Target, a bacterial HNH endonuclease: MTTNYTNTFIAVAPDCPVVVAEAPPVTATPTVAALQFELISEHPYEMTSDEILFAVHAIRNSISEAERAVGWERFFAKDQACLRASPLGKRYGWGTHHDADGRVALHGIGTPEYDRLAYRTDITHKAAMRSSRA

Starting nanobody: QVQLVESGGGLVQAGGSLRLSCAASGFTISFMFSYWYRQAPGKEREWVAAISGGTGRQEYADSVKGRFTISRDNAKNTVYLQMNSLKPEDTAVYYCYVVSLGEYWGQGTQVTVSA

Backbone model:
């Protein structure tokens, strides 16, 4: 299975509570959202969604370099939630742009870059999943 | 082999300052998160400060806010903790904790603050 998108902008969720993007909180141990944020922010357009999701999984489960090929096969043998499910878009106001090679960058609501991507007509548009609780 | 080595600990009088360093050896580091923890005798290890790798966001435990500053020098593969206005209750072994391609702990450095 794959979580990759190409030529796609995933806008923030319709019920995203912020009007300006904010970094996920830094806590005593890093959350999945905080790890995703740091990976993508440091490596704009360098990693696919699958690579980002697996990198977070590998860090949290201490998967060594030698174990990565097997770890990858095991990880993607099951359905994995894509970045539409991430708190980045659901809560913290971050859209993701997936380029022609499936490589991801973050763009925050409240910036001109977000607006340009949100209104492009030559790419696919999706939204982050709603939190669905009031 | 990945190793984190803390240094800069020692004995200091209350009100004084120390700067702790945590140097990585055996790899080039892209730290995602860097932390300082401390453990006083008979207590559980507690979080002190954190800095995120890419954005440099800093967070502190309430007990050290305004007195301690975490920083990072990626060119030197080093994390710092500047400790000012030290109090006897800051006496502990201080540990560096880093999240990168895995989770890594240093062996600790002793800080003792005398009255």
């Amino acid at each position: 299975m794959t979580t990759n998108y190409t030529n796609t902008f995933i806008a923030v969720a319709p019920d995203c509570p912020v009007v300006v993007a904010e970094a996920p909180p830094v806590t005593a141990t890093p959350t999945v959202a905080a790890l995703q944020f740091e990976l993508i922010s440091e490596h704009p357009y360098e990693m696919t969604s699958d690579e980002i999701l697996f990198a977070v999984h590998a860090i949290r489960n201490s998967i060594s370099e030698a174990e990565r090929a097997v770890g990858w096969e095991r990880f993607f043998a099951k359905d994995q939630a894509c970045l539409r499910a991430s708190p980045l878009g659901k809560r913290y106001g971050w859209g993701t742009h997936h380029d022609a090679d499936g490589r991801v960058a973050l763009h925050g609501i409240g910036t001109p870059e977000y607006d340009r991507l949100a209104y492009r007509t030559d790419i696919t548009h999706k939204a982050a999943m709603r939190s669905s609780r009031a | 082999q990945v190793q984190l080595v803390e240094s800069g600990g020692g004995l200091v009088q209350a009100g004084g300052s120390l700067r702790l360093s945590c140097a990585a050896s055996g790899f080039t580091i892209s730290f995602m998160f860097s932390y300082w923890y401390r453990q006083a005798p008979g207590k559980e290890r507690e979080w002190v400060a954190a800095i995120s790798g890419g954005t440099g966001r800093q967070e502190y435990a309430d007990s050290v806010k305004g007195r301690f500053t975490i920083s990072r020098d990626n060119a030197k593969n080093t994390v710092y903790l500047q400790m000012n206005s030290l109090k006897p209750e800051d006496t502990a072994v201080y540990y560096c904790y880093v999240v990168s391609l895995g989770e890594y702990w240093g062996q600790g450095t002793q800080v003792t603050v005398s009255a």

The site comprised a target loop running from Ala23 to Pro30 and a helical surface bearing the nonpolar Leu35, Leu39 and Ile59 and the acidic Glu38 and Glu42. Residues are numbered sequentially along each chain, not by an antibody scheme. Binding was never measured, and every structure and outcome described here was computed.

Due to F33M and Y35Q, both in CDR1, the predicted interaction was severely undermined. In the starting design, the first incumbent, Phe33 lay against target Val26, Pro30, Ala34, Leu35 and Glu38, while Tyr35 hydrogen-bonded to the backbone of target Thr27 and rested on Ala28 and Pro30. The mutant could not be placed reliably on the target. Flexible side chains probably replaced the rings poorly, although the two effects could not be separated.

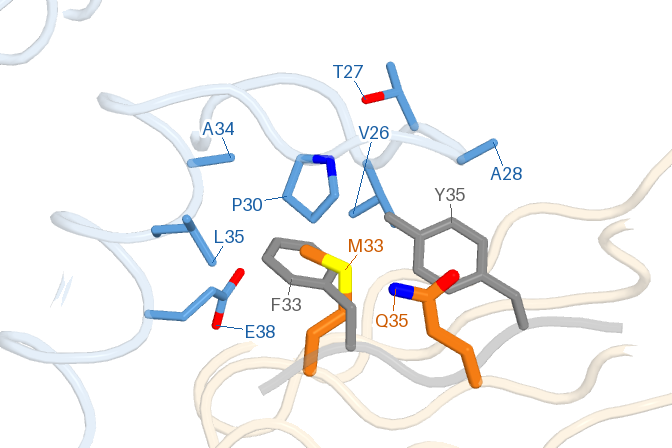
F33M and Y35Q, with old side chains in gray, new ones in orange, and target residues including Val26, Thr27, Pro30 and Leu35 in blue. Here and below, any dashes link polar atoms that lie close in one sampled model; a bond that most other predictions lack is treated as absent in the text.

M32V with G53P could be thought of as a downgrade to predicted binding. Binder Met32 had reached target Leu35, Leu39 and Ile59, whereas Gly53 in CDR2 only grazed Glu38 and Glu42. No dependable binding mode emerged. Either the short, branched valine or the rigid proline may have been responsible.

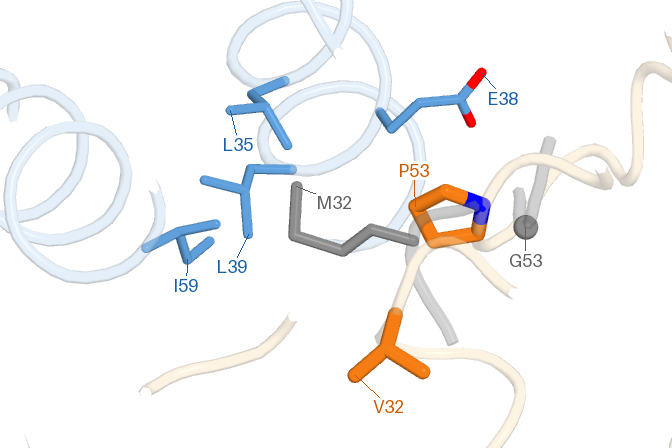
M32V and G53P with target Leu35, Glu38, Leu39 and Ile59.

The M32L change seemed to help predicted binding, and this mutant became the incumbent. Leu32 kept methionine's contact with target Leu39 but exchanged Leu35 and Ile59 for Glu38. In CDR3, the backbone of Leu101 gained a hydrogen bond to target Arg68. Leucine may have suited this surface by staying nonpolar while being less flexible.

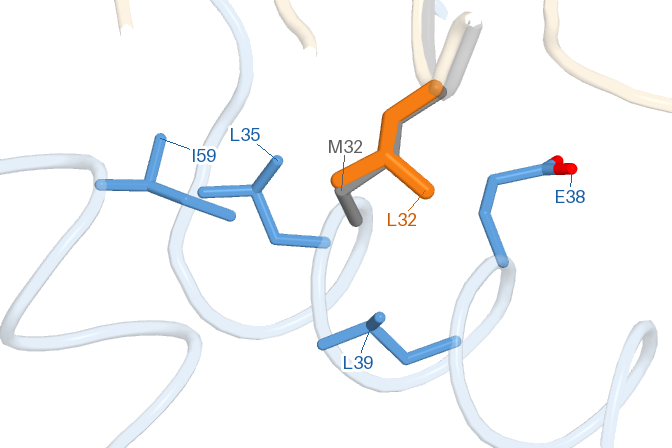
M32L with target Leu35, Glu38, Leu39 and Ile59.

With F33L applied, modelled binding was greatly reduced, and the incumbent stood. Binder Phe33 had bridged the target's loop and helix, and with leucine there the nanobody found no convincing position. Because leucine is also hydrophobic, the size and flat shape of the ring probably mattered.

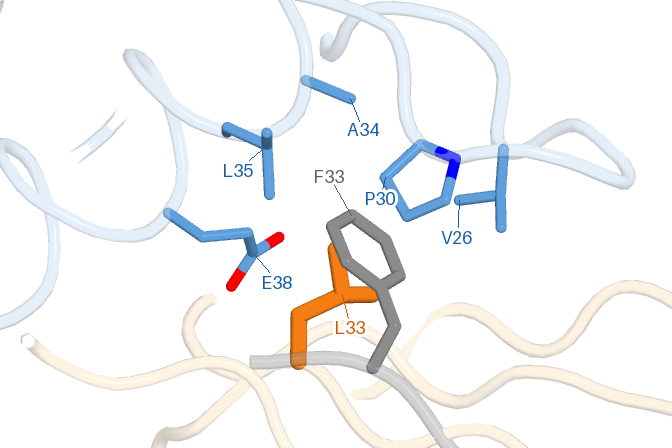
F33L with target Val26, Pro30, Ala34, Leu35 and Glu38.

Due to I29F, the computed interaction was strongly reinforced, and the mutation was carried forward alongside M32L. Ile29 in CDR1 had made no persistent contact, whereas Phe29 lay against target Leu39 and His43. Neighbouring binder Ser30 also gained a hydrogen bond to His43. The larger ring apparently extended the interface onto a leucine and an imidazole, both good partners for an aromatic side chain.

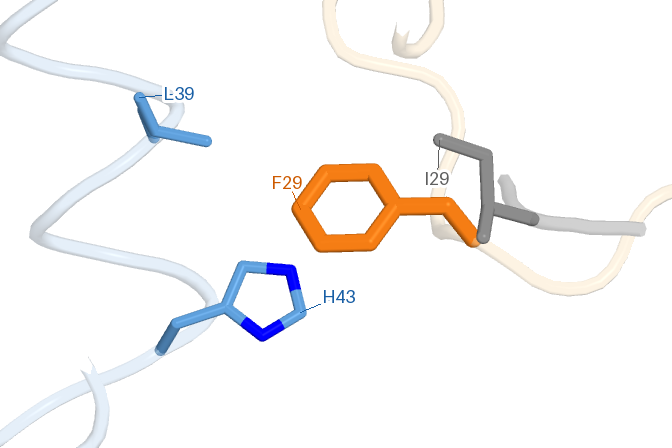
I29F with target Leu39 and His43.

L101F, in CDR3, amounted to a downgrade to predicted binding and was not kept. Phe101 touched target Ala55, Ile59 and Arg68, but the backbone hydrogen bond from Leu101 to Arg68 was gone. Binder Thr55 also gained contact with target Glu38. The added packing brought no net benefit, perhaps because the ring fitted awkwardly.

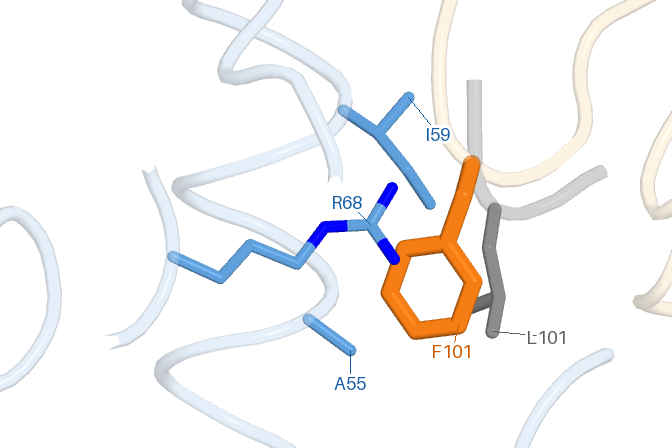
L101F with target Ala55, Ile59 and Arg68.

The Y35R and L101E changes together seemed to hurt predicted binding badly, and were discarded. Arg35 preserved tyrosine's hydrogen bond to the target Thr27 backbone and its contact with Pro30, but touched Val26 instead of Ala28. Glu101 lost the backbone bond to target Arg68 and formed no salt bridge, despite the complementary charge. Elsewhere, binder Tyr37, Trp47 and Ser52 gained contacts, while Phe29 and Ser30 lost their hold on the target's Leu39 and His43 patch. This suggested a shift of the whole nanobody, attributable to neither mutation alone.

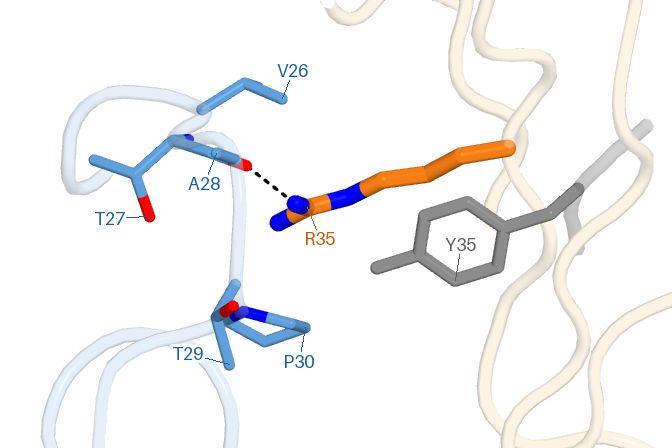
Y35R with the target loop from Val26 to Pro30.

With Y35D and E59D applied, expected binding was reduced, leaving the incumbent unchanged. Asp35 lost tyrosine's bond to target Thr27 and its packing on Pro30, and scarcely reached Ala28. Asp59 in CDR2 touched target Val26 as glutamate had. The contacts pointed to aspartate being too short at position 35, though that mutation was not tested alone.

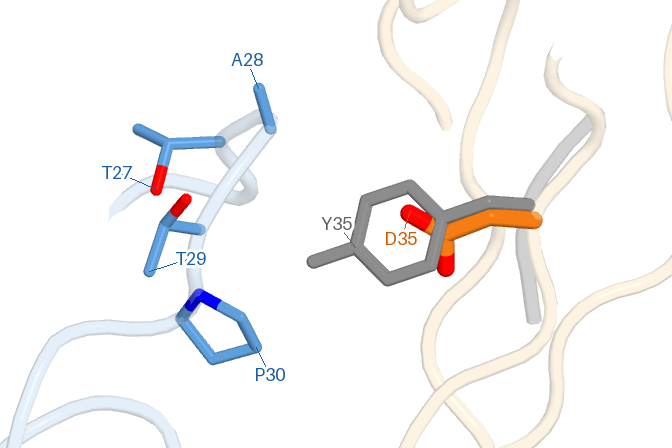
Y35D with target Thr27, Ala28, Thr29 and Pro30.

Due to S30P, the modelled interaction was heavily undermined, and the mutant was dropped. Binder Pro30 still touched target His43 but could not reproduce serine's hydrogen bond. Proline also restricts the backbone, so strain in CDR1 may have added to the cost.

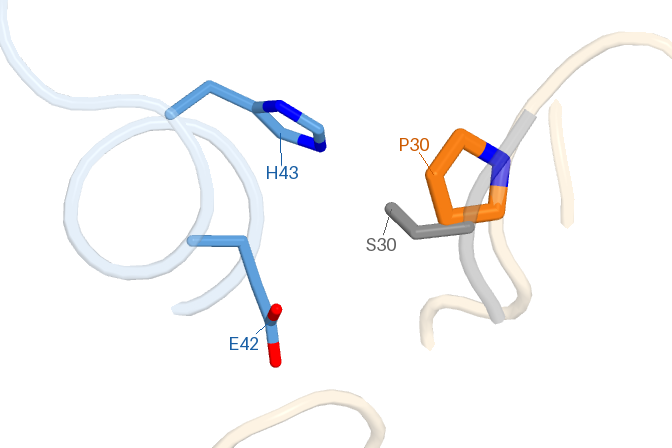
S30P with target Glu42 and His43.

G102S was best regarded as neutral for predicted binding, and the incumbent was retained. Gly102 in CDR3 had only brushed target Ile59 and Arg68, whereas Ser102 hydrogen-bonded to Arg68. The new bond may merely have replaced bonds that both groups would otherwise make with water.

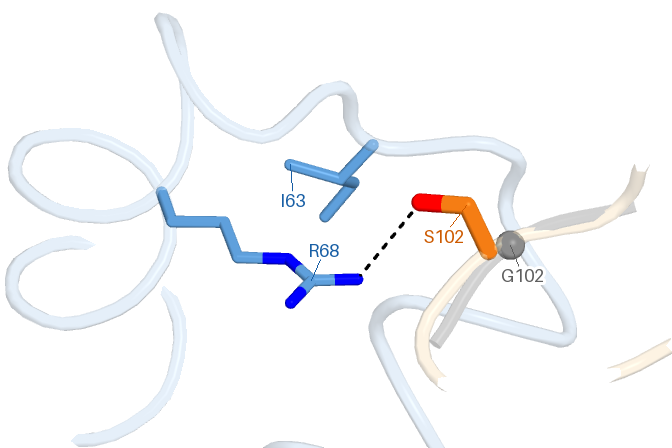
G102S with target Ile63 and Arg68.

The R57Y change seemed to hurt computed binding and was not adopted. Arg57 in CDR2 had lain along target Ala23 and Val26, hydrogen-bonded to the Pro24 backbone and formed a salt bridge with Glu38. Tyr57 kept only the Ala23 contact, and binder Ser52 stopped packing against Glu38. A rigid, neutral ring apparently could not serve both loop and helix as the long, charged arginine had.

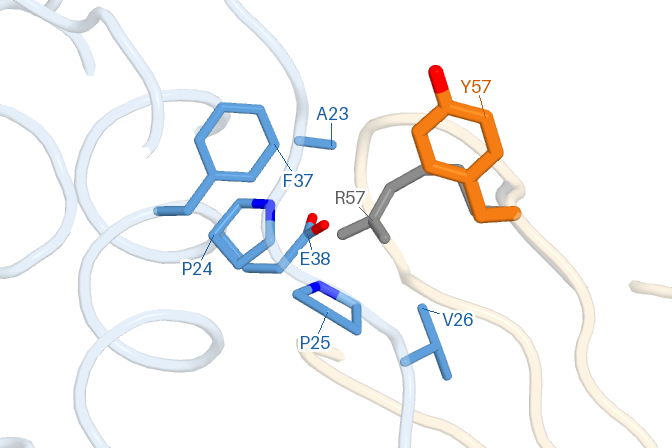
R57Y with target residues including Ala23, Pro24, Val26 and Glu38.

With G53N applied, predicted binding was reduced, so glycine stayed. Binder Asn53, like Gly53, made only marginal contact with target Glu38 and Glu42, and binder Ser52 lost its packing against Glu38. These small differences explained little, although CDR2 may need a backbone shape that glycine adopts most easily.

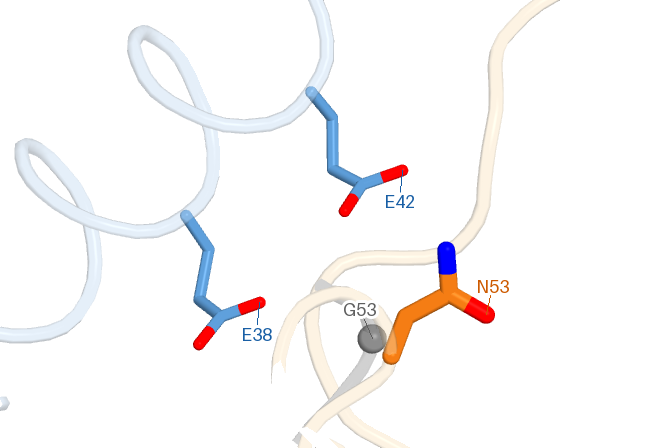
G53N with target Glu38 and Glu42.

Due to G54A and E103K, the predicted interaction was reinforced, and both entered the incumbent. Ala54 in CDR2 kept glycine's backbone hydrogen bonds to target Glu38 and Glu42 and added packing against both. Lys103 in CDR3 hydrogen-bonded to target Ser62, as glutamate had, and also lay against Ile59. Binder Gly53 gained a backbone bond to Glu38, while Ser52 lost its packing there and Arg57 released target Ala23 and Pro24. Added nonpolar contact and a more positive binder facing an acidic helix were both plausible causes, but neither mutation was isolated.

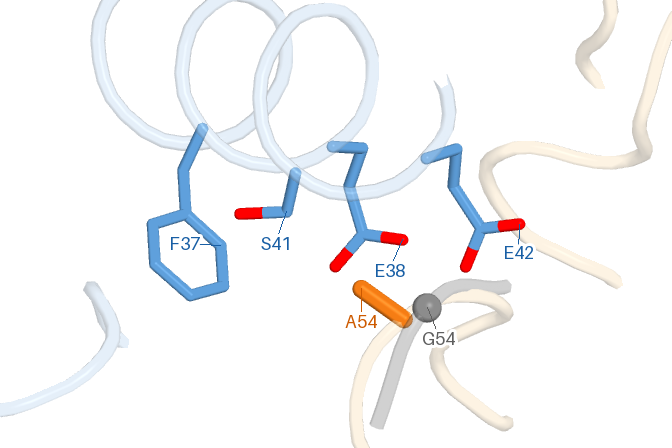
G54A with target Phe37, Glu38, Ser41 and Glu42.

F29A represented a downgrade to modelled binding and was rejected. Binder Ala29 lost the ring's contacts with target Leu39 and His43, and Ala54 no longer packed against target Glu42. As with the original isoleucine, the smaller side chain apparently could not reach this patch.

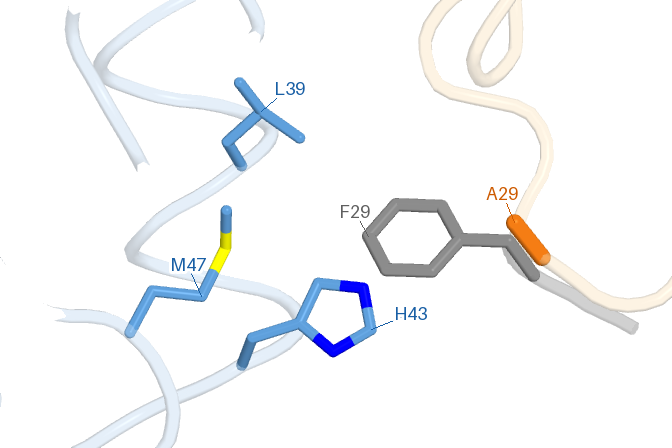
F29A with target Leu39, His43 and Met47.

The G53R and R57A changes seemed to hurt expected binding, and neither was kept. Binder Arg53 retained the backbone bond to target Glu38 and added packing and a salt bridge with Glu42. However, Ala57 all but lost arginine's contact with target Val26, and binder Ala54 lost its packing against Glu38 and its backbone bond to Glu42. The new charge pair presumably did not repay these losses, whichever mutation caused more harm.

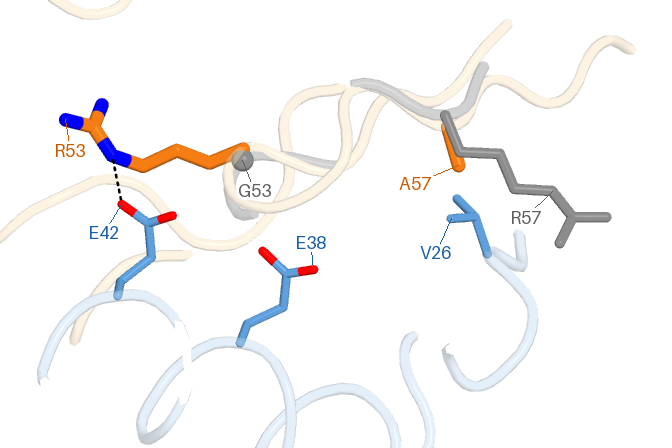
G53R and R57A with target Val26, Glu38 and Glu42.

With L101F applied to the updated incumbent, predicted binding was again reduced, and leucine remained. This time Phe101 kept the backbone hydrogen bond to target Arg68 while touching Ala55 and Arg68. Loss of that bond therefore could not account for both results, and the contacts left the preference for leucine unexplained.

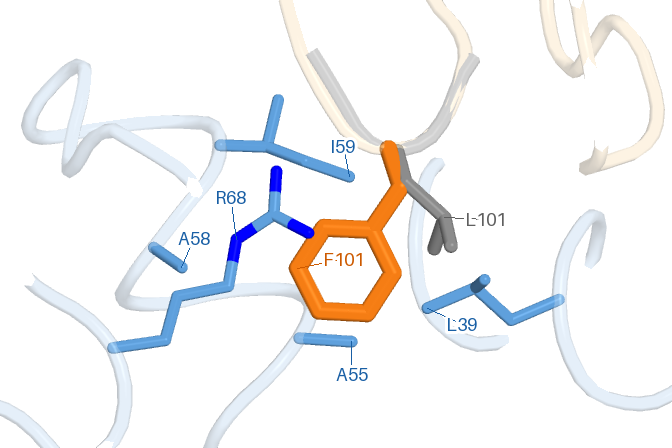
L101F with target Leu39, Ala55, Ala58, Ile59 and Arg68.

The best design carried I29F, M32L, G54A and E103K, had a confidently modelled interface, and was predicted to bind far better than the starting nanobody: QVQLVESGGGLVQAGGSLRLSCAASGFTFSFLFSYWYRQAPGKEREWVAAISGATGRQEYADSVKGRFTISRDNAKNTVYLQMNSLKPEDTAVYYCYVVSLGKYWGQGTQVTVSA

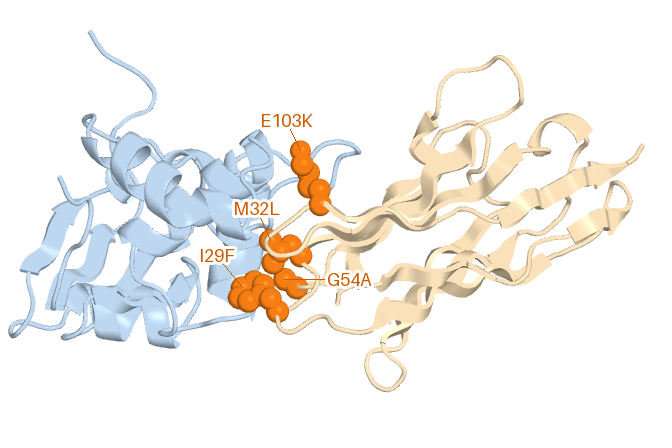
The final complex, with the target in pale blue, the binder in pale orange and side chains that differ from the start as orange spheres.

Overall, the predictions favored a binder whose CDR1 covered the target's loop and helix with rings: Phe33 between the two, Phe29 on target Leu39 and His43, and probably Tyr35 along the loop backbone. They also favored leucine at binder position 32, against target Leu39, and a small hydrogen-bonding serine at 30, facing His43. In CDR2 they favored the compact Gly53 and Ala54, whose backbones bonded to the target's glutamates, and arginine at 57 beside target Val26. In CDR3 they favored Leu101 near target Arg68 and Lys103 near Ile59 and Ser62, although Lys103 and Ala54 were supported only as a pair. Framework Tyr37 and Trp47 contacted target Ala28 but were never varied. The predictions argued against removing the CDR1 rings, placing proline at 30, enlarging Gly53, or putting an aromatic side chain at 57 or 101, even where the replacement made new contacts.